# Mutating a minibinder against a Pelagicoccus polynucleotide kinase

The target is polynucleotide kinase from Pelagicoccus, or possibly one domain of it.

Target sequence: MLNWLRNRKTTPESAAPDKAEEPQSREWIGVDLDGTLAEYHKWKGIDHIGKPIPLMKERVLNWLRDGYTIKIFTARASVPEGIAPVEKWLEKHGFPPLEVTNQKDFLMLEVWDDRAIQVVHNTGKAILRSQLNSKPKAPLLGRETAAATCEMGKMERPEDQSGKNAEKK

Starting binder: GMTPEERREAREMIRFLESLLRGSRDPKNRRMFAWLIRKLKENLAEGNRDVVRWLIEVAVAYYKRITR

Co-folded model of the target and the binder:
Amino acid sequence: MLNWLRNRKTTPESAAPDKAEEPQSREWIGVDLDGTLAEYHKWKGIDHIGKPIPLMKERVLNWLRDGYTIKIFTARASVPEGIAPVEKWLEKHGFPPLEVTNQKDFLMLEVWDDRAIQVVHNTGKAILRSQLNSKPKAPLLGRETAAATCEMGKMERPEDQSGKNAEKK
Amino acid sequence: GMTPEERREAREMIRFLESLLRGSRDPKNRRMFAWLIRKLKENLAEGNRDVVRWLIEVAVAYYKRITR
């Protein structure tokens, strides 16, 4: 018999799924869309989102397999008409129905964003773009993203190796 | 190639998720269960072994998280 069946709590003889002694952990990892998970070169309207960036897609799919909660953390959620295009894009590219938000809360563990500056905890010291051998970037203007060479459009599965060109970090 | 055992595992997961969907009132959980069921059925029919395995792993991880 398959191991997951032996260890799961099914309703006939195990505790009901609704019987939670402790609330489900709601901690989440925020992933930005334009320029982080999706290619971005310029704004082409609320309905246009670029192709998935293979390395970031692979990370997200692996985190989902590992049980992390992932939210798409995007300015597109700041207007009601911005959410549905992101949800459709997720479905088209093999993601589960991840929550789409523009709001941080106390449960956010970390954010992945190409426009973020990391500040070292409790010090006020920044890890500057010059320390990463790159220049500060204007918000979305003139920003370039590495084009993915992966055949992600032909692969609809996690674990498919878009990472033939993936970089180890 | 999926083996008969792999196909049986996928069908059992589908049945389990369908039971969870019938019993769940949480909209987020219902959306996730429905998505997993749909994708498992699709990829099982196509014999996509690696995708089916990933979907089972995601389902187990999700279930453990919501029942903790």

Every structure and outcome below is computed, so treat each as a plausible prediction that no experiment has checked.

1. What happens to binding in the p.Glu9Trp/p.Glu12Tyr/p.Trp54Val variant? The binder's Glu9 rests against target Trp4, Glu12 grazes it, and Trp54 lies on target Leu61 and Arg65, hydrogen-bonding to the Leu61 backbone. Binding likely drops sharply, and the starting design remains the baseline. No reliable pose emerges. Valine lacks tryptophan's broad ring and side-chain hydrogen-bond donor, though the two new aromatics could also crowd target Trp4.

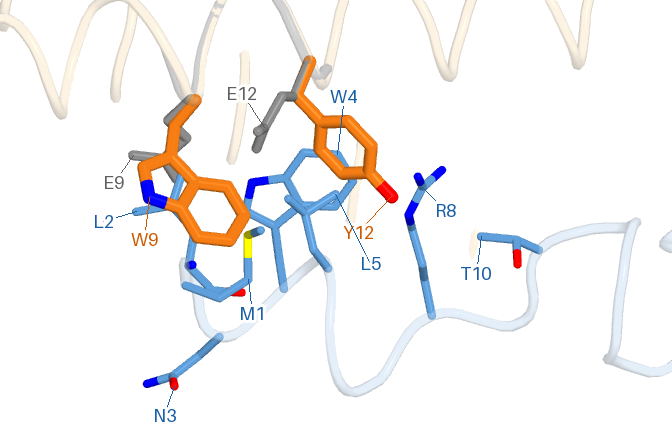
Mutations p.Glu9Trp/p.Glu12Tyr overlaid on the baseline pose near target Met1, Leu2 and Trp4, with old side chains gray, new ones orange and target residues blue. Here and below, any dashes link polar atoms that lie close in one sampled model; the description keeps to bonds found in a majority of the models.

2. If you try p.Glu12Lys/p.Asn48Ile/p.Val51Arg, what would you anticipate? Of these binder residues, only Glu12 reaches the target, brushing Met1, Leu2 and Trp4. The prediction is essentially no change, so the baseline stays. Lys12 settles against target Trp4 and Leu5 without evident benefit, while the other two positions still make no lasting contact.

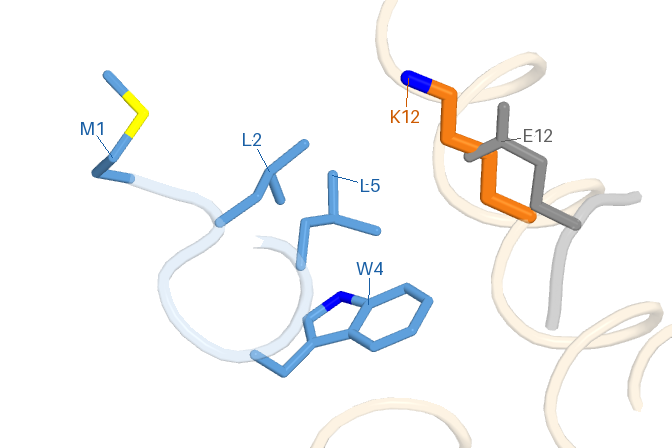
Mutation p.Glu12Lys beside target Met1, Leu2, Trp4 and Leu5.

3. What is the expected affinity change for p.Lys39Gly/p.Asn43Glu/p.Asn48Ser? Binder Lys39 forms a salt bridge with target Glu91, while neither asparagine has a steady partner. A large decrease is predicted, with no trustworthy placement of the binder. Glycine removes the positive charge and tends to loosen helices, either of which could contribute.

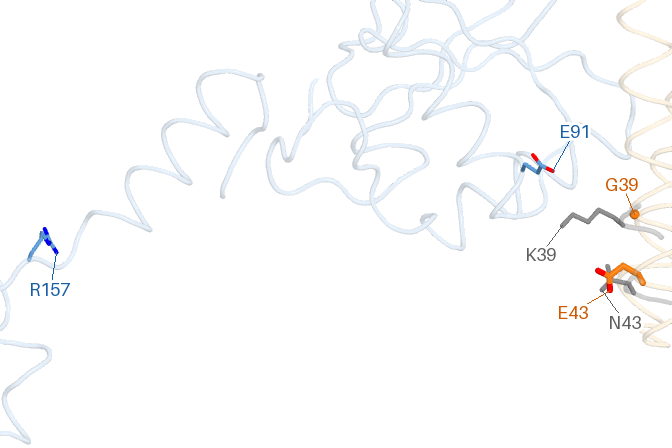
Mutations p.Lys39Gly/p.Asn43Glu with target Glu91 and Arg157.

4. What does p.Phe16Ile/p.Trp35Arg/p.Glu46Gln do to the strength of the complex? Binder Phe16 touches target Trp4, Glu46 has no regular contact, and Trp35 covers target Phe95, Pro96 and Pro97 while hydrogen-bonding to Glu91. The modelled complex is much weaker and its pose uncertain. A likely culprit is the charged, flexible arginine replacing a flat ring on a nonpolar patch.

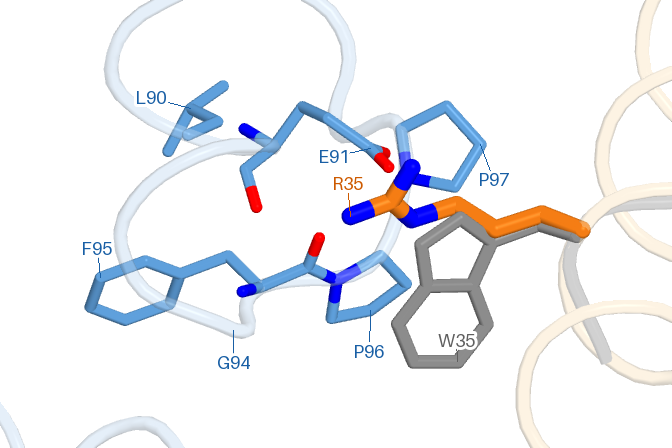
Mutation p.Trp35Arg overlaid on the baseline pose, with target Glu91, Phe95, Pro96 and Pro97.

5. For binding, is p.Lys39Tyr/p.Ile66Val an upgrade or a downgrade? Binder Lys39 pairs with target Glu91, and Ile66 skims target Pro17. It is a predicted downgrade. Tyr39 trades the salt bridge for a hydrogen bond to the Glu91 backbone, and the binder shifts, losing its Trp35 bond to Glu91. A new salt bridge from binder Glu57 to target Arg65 apparently cannot compensate.

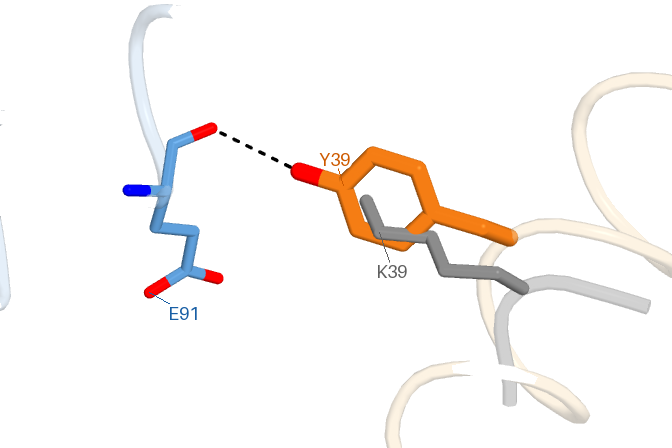
Mutation p.Lys39Tyr next to target Glu91.

6. What happens to binding with p.Ile56Val/p.Arg65Glu? Binder Ile56 grazes target Trp4, and binder Arg65 hydrogen-bonds to target Thr69 and the backbones of Glu27 and Gly67. Binding likely stays put, and so does the baseline. In a shifted pose, Val56 meets target Met1, while Glu65 makes a salt bridge and a backbone hydrogen bond with target Arg26. The new contacts seem to roughly repay the lost ones.

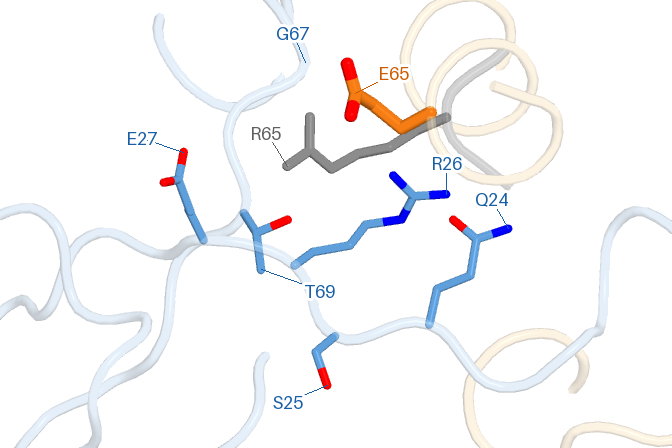
Mutation p.Arg65Glu among target Arg26, Glu27, Gly67 and Thr69.

7. What would you anticipate from p.Asp26Asn/p.Arg65Lys? Binder Asp26 sits in a loop with no steady partner, while binder Arg65 bonds to target Glu27, Gly67 and Thr69. Predicted binding improves, and this becomes the baseline. Lys65 keeps the Thr69 bond and lies against target Arg26, adding a backbone hydrogen bond. As the pose shifts, binder Ser24, Arg25 and Asn26 hydrogen-bond to target Glu21, and binder Asn29 to the backbone of target Ala20. Removing aspartate's negative charge plausibly lets the loop approach the glutamate, although neither mutation is tested alone.

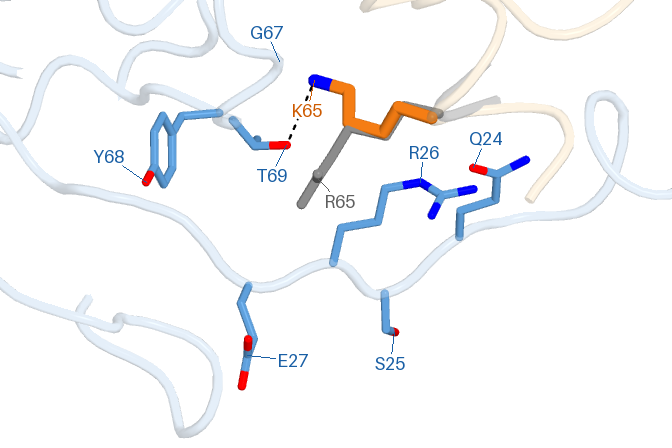
Mutation p.Arg65Lys among target Arg26, Glu27, Gly67 and Thr69.

8. How is affinity expected to change with p.Lys28Arg/p.Arg31Lys/p.Arg53Leu? Binder Lys28 forms a salt bridge with target Glu99, Arg31 leans on target Pro97, and Arg53 has no lasting contact. A decrease is predicted. Lys31 still reaches Pro97, but Arg28 only brushes Glu99, and the binder's loop lets go of target Glu21. Even swaps that preserve charge may alter the geometry enough to matter.

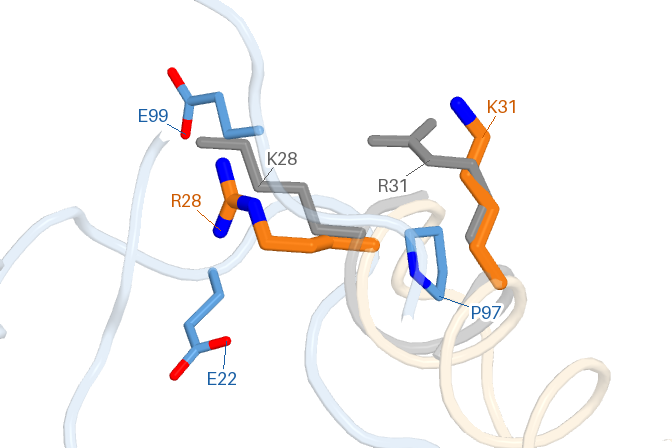
Mutations p.Lys28Arg/p.Arg31Lys with target Glu22, Pro97 and Glu99.

9. What does p.Arg25Lys/p.Glu57Asp/p.Lys65Glu do to the complex? The backbone of binder Arg25 bonds to target Glu21, Glu57 rests on target Arg65, and Lys65 engages target Arg26 and Thr69. It likely weakens it. Lys25 and Asp57 preserve their contacts, but Glu65 loses the Thr69 bond without forming the salt bridge of round 6. Binder Glu9 and Trp35 also lose hydrogen bonds, which may add to the cost.

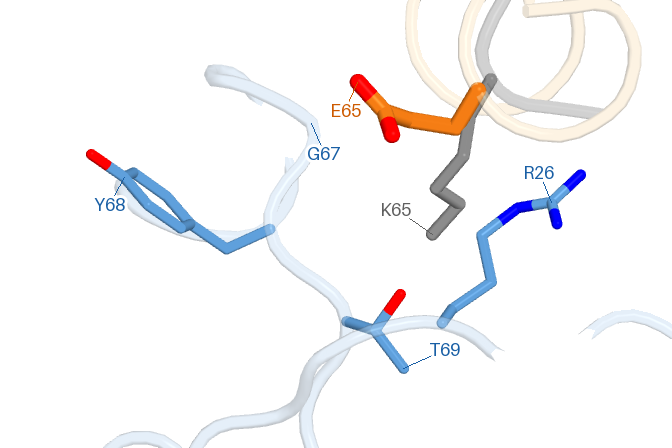
Mutation p.Lys65Glu beside target Arg26, Gly67, Tyr68 and Thr69.

10. Is p.Lys28Phe/p.Arg38Leu an upgrade or a downgrade? Binder Lys28 and Arg38 form salt bridges with target Glu99 and Glu91, respectively. For predicted binding, it is a downgrade. Phe28 finds target Pro97 and Leu98, but Leu38 has no steady partner, and binder Trp35 and Lys39 also lose their bonds to Glu91. Extra nonpolar contact seems a poor exchange for pairing with these glutamates.

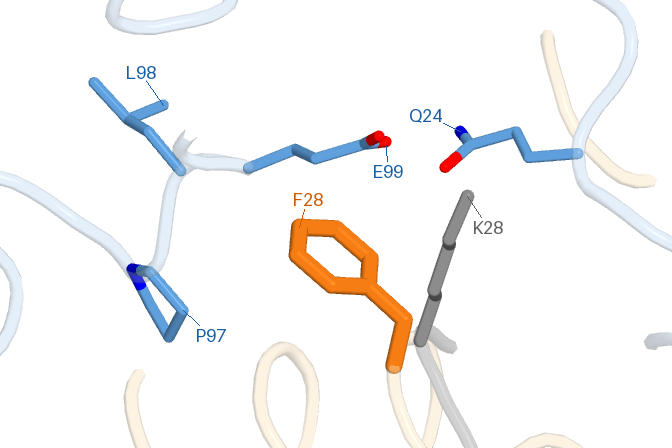
Mutation p.Lys28Phe near target Pro97, Leu98 and Glu99.

11. What happens to binding in the p.Met13Val/p.Asn26Asp/p.Lys65Glu variant? Binder Met13 touches target Trp4, Asn26 bonds through its backbone to target Glu21, and Lys65 holds target Arg26 and Thr69. Binding likely goes down. Val13 still meets Trp4 in the altered pose, but Asp26 disengages and Glu65 merely grazes target Arg26 and Gly67. This fits the idea that an acidic loop is repelled by Glu21.

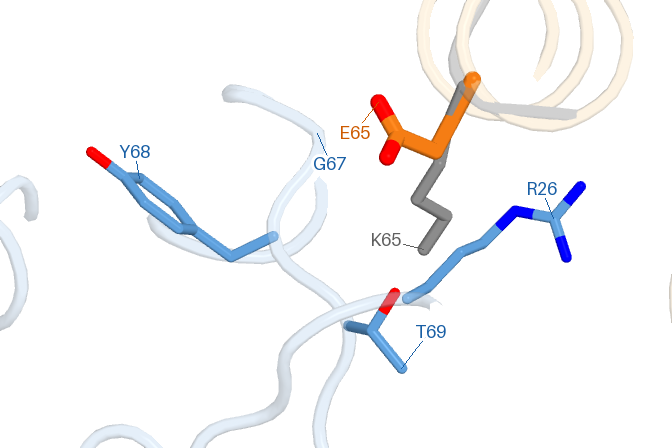
Mutation p.Lys65Glu with target Arg26, Gly67, Tyr68 and Thr69.

12. If you try p.Glu5Asp/p.Arg38Tyr/p.Lys39Arg, what should you expect? Binder Glu5 touches target Leu2, while Arg38 and Lys39 both pair with target Glu91. Computed binding declines. Asp5 and Tyr38 make no lasting contact, Arg39 only skims target Gly94, and the binder's loop releases target Glu21. Losing the Glu91 salt bridges probably matters, and keeping a positive charge nearby does not preserve them.

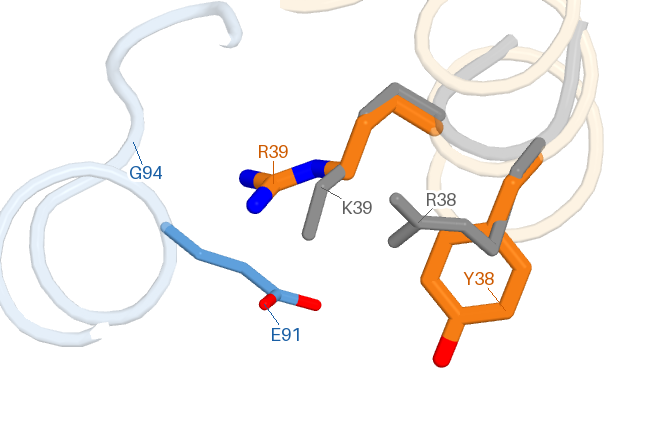
Mutations p.Arg38Tyr/p.Lys39Arg near target Glu91 and Gly94.

13. What is the expected affinity change for p.Asn29Phe/p.Tyr63Val/p.Lys65Trp? Binder Asn29 bonds to the backbone of target Ala20, Tyr63 brushes target Thr10 and Pro17, and Lys65 engages target Arg26 and Thr69. A steep decrease is predicted. The binder moves, setting Phe29, Val63 and Trp65 against target Pro23, Trp4 and Arg26, respectively. The hydrogen bonds from binder positions 29 and 65 vanish, and bulky rings appear unable to stand in for them.

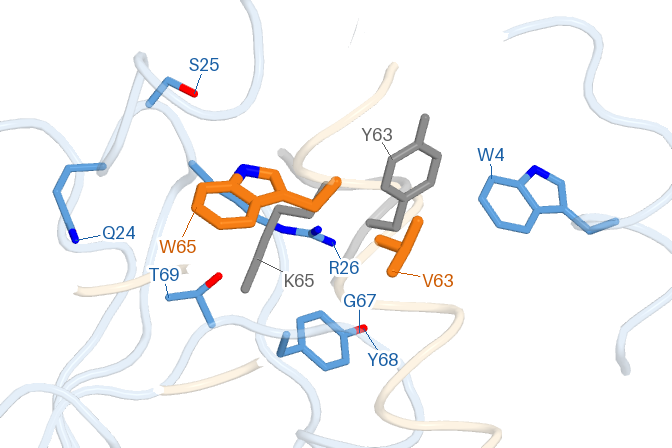
Mutations p.Tyr63Val/p.Lys65Trp with target Trp4, Arg26 and Thr69.

14. What does p.Arg25Gly/p.Glu57Asp/p.Lys65Arg do to the strength of the complex? Binder Arg25 bonds to target Glu21, Glu57 lies on target Arg65, and Lys65 meets target Arg26 and Thr69. The prediction is a severe weakening. Asp57 keeps its contact, but the pose shifts and the loop leaves Glu21, perhaps because glycine makes it too flexible. The binder's restored Arg65 hydrogen-bonds well, yet brings its positive charge close to that of target Arg26.

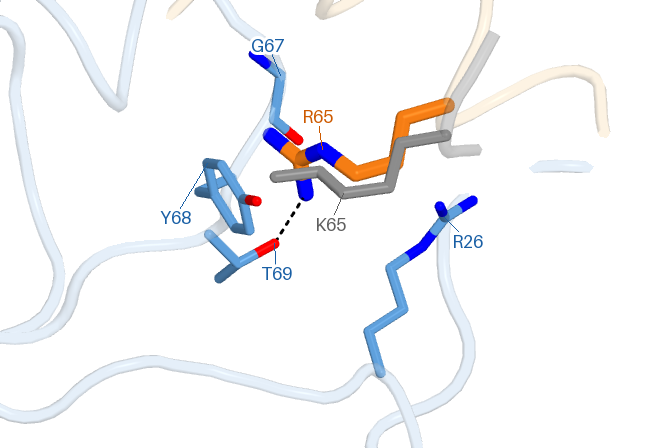
Mutation p.Lys65Arg beside target Arg26, Gly67, Tyr68 and Thr69.

15. For binding, is p.Arg15Ala/p.Lys28Arg/p.Val51Gln an upgrade or a downgrade? Binder Lys28 pairs with target Glu99, while Arg15 and Val51 have no steady target contact. It is a predicted upgrade and becomes the baseline. Arg28 keeps the salt bridge, and Ala15 and Gln51 remain unengaged. Binder Phe16 replaces Glu12 against target Leu5, and Glu9 loses its bond to target Trp4. These contacts do not explain the gain, and since p.Lys28Arg also features in the decline of round 8, it cannot simply take the credit.

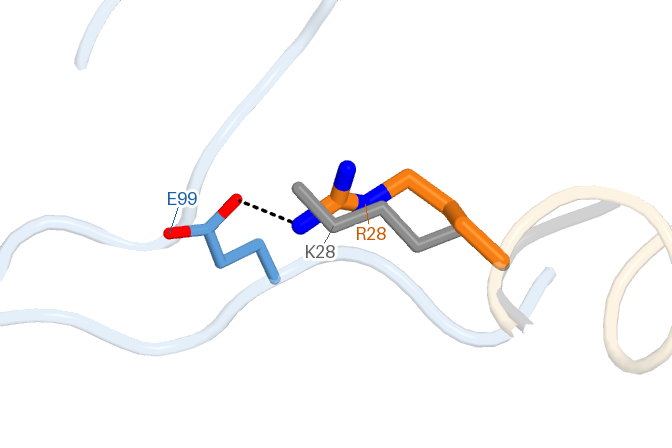
Mutation p.Lys28Arg next to target Glu99.

16. What happens to binding with p.Ser24Thr/p.Trp54Phe? Binder Ser24 hydrogen-bonds to target Glu21, and Trp54 covers target Leu61 and Arg65 while bonding to the Leu61 backbone. Binding likely falls a long way. Phe54 keeps the packing but has no ring NH to donate. The pose changes, and the loop drifts from Glu21 toward target Asp18. Both swaps look conservative, yet either lost attachment could be costly.

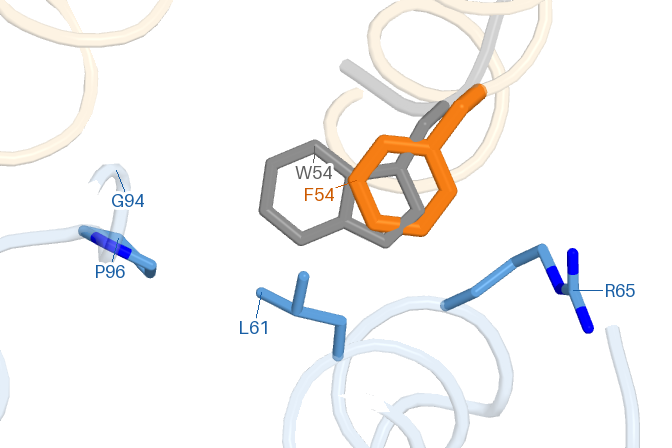
Mutation p.Trp54Phe with target Leu61, Arg65, Gly94 and Pro96.

17. What would you anticipate from p.Ser19Met/p.Trp35Leu/p.Glu57Tyr? Binder Ser19 bonds to the backbone of target Pro12, Trp35 spans target Phe95 to Pro97 and bonds to the Phe95 backbone, and Glu57 touches target Arg65. Predicted binding declines heavily, leaving no dependable pose. Together with round 4, this suggests that the proline patch needs tryptophan's broad ring, though other mutations accompany its loss both times.

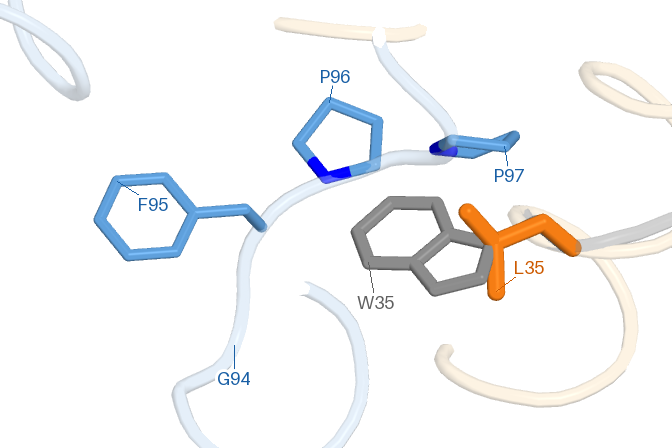
Mutation p.Trp35Leu overlaid on the baseline pose, with target Gly94, Phe95, Pro96 and Pro97.

18. How is affinity expected to change with p.Val58Ala/p.Lys65Leu? Binder Val58 sits against target Arg65, and Lys65 hydrogen-bonds with target Arg26 and Thr69. A large decrease is predicted. Ala58 scarcely reaches its partner, Leu65 touches Arg26 without either hydrogen bond, and the displaced binder loses its hold on target Glu21. Less bulk at one site and no polar tip at the other may together unseat the binder's third helix.

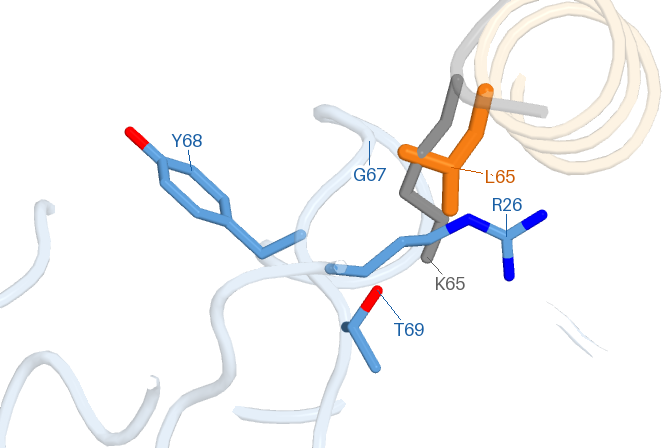
Mutation p.Lys65Leu near target Arg26, Gly67, Tyr68 and Thr69.

19. What does p.Met32Ile/p.Lys64Tyr/p.Arg68Tyr do to the complex? Binder Met32 lies across target Pro96 and Pro97, Lys64 grazes target Trp4, and Arg68 brushes target Lys19 and Arg26. The modelled complex is far weaker. Tyr68 gains a backbone hydrogen bond to Arg26 and Tyr64 makes only glancing contacts, but Ile32 loses Pro96, and binder Ser24 and Asn26 part from target Glu21 as the pose moves. Branched isoleucine may follow the prolines less well than flexible methionine.

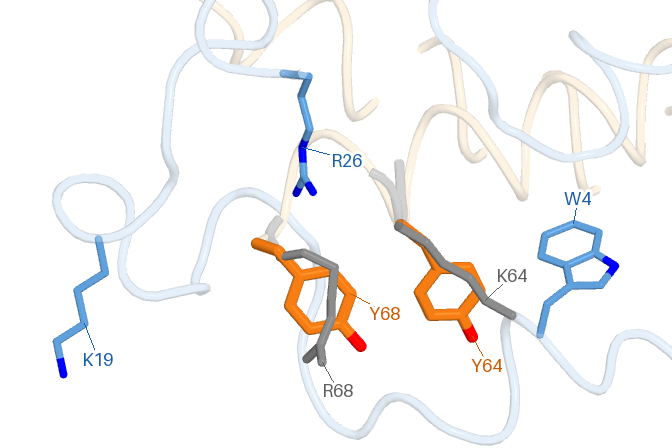
Mutations p.Lys64Tyr/p.Arg68Tyr with target Trp4, Lys19 and Arg26.

The best design comes from round 15 and includes the mutations kept in round 7. It carries p.Arg15Ala/p.Asp26Asn/p.Lys28Arg/p.Val51Gln/p.Arg65Lys and is predicted to bind far better than the start, with a confidently modelled interface.

Final binder: GMTPEERREAREMIAFLESLLRGSRNPRNRRMFAWLIRKLKENLAEGNRDQVRWLIEVAVAYYKKITR

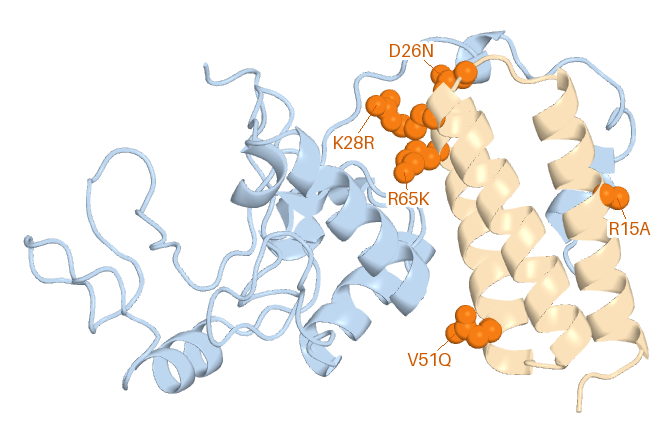
The final complex, with the target pale blue, the binder pale orange and side chains that differ from the start as orange spheres.

So what does this target want? Because the mutations come in groups, the lessons for single positions are inferences. The predictions favor keeping both binder tryptophans, each combining a broad surface with a hydrogen bond to the target's backbone. Trp35, helped by Met32, covers target Phe95 to Pro97, while Trp54 lies on target Leu61 and joins Glu57 and Val58 against target Arg65. Nonpolar and aromatic side chains at binder positions 16, 56, 60 and 63 meet target Leu2, Trp4 and Leu5.

Around those patches, the predictions favor well-matched polar groups. Positive side chains at binder positions 28 and 38 pair with target Glu99 and Glu91, and every variant replacing binder Lys39 fares worse. The binder's Ser24, Arg25 and neutral Asn26 hold target Glu21, with Asn29 bonding to target Ala20. Lysine at binder position 65 suits target Arg26 and Thr69.

They disfavor replacing either tryptophan, putting a negative charge or a glycine in the loop facing target Glu21, and trading salt bridges or hydrogen bonds for nonpolar bulk.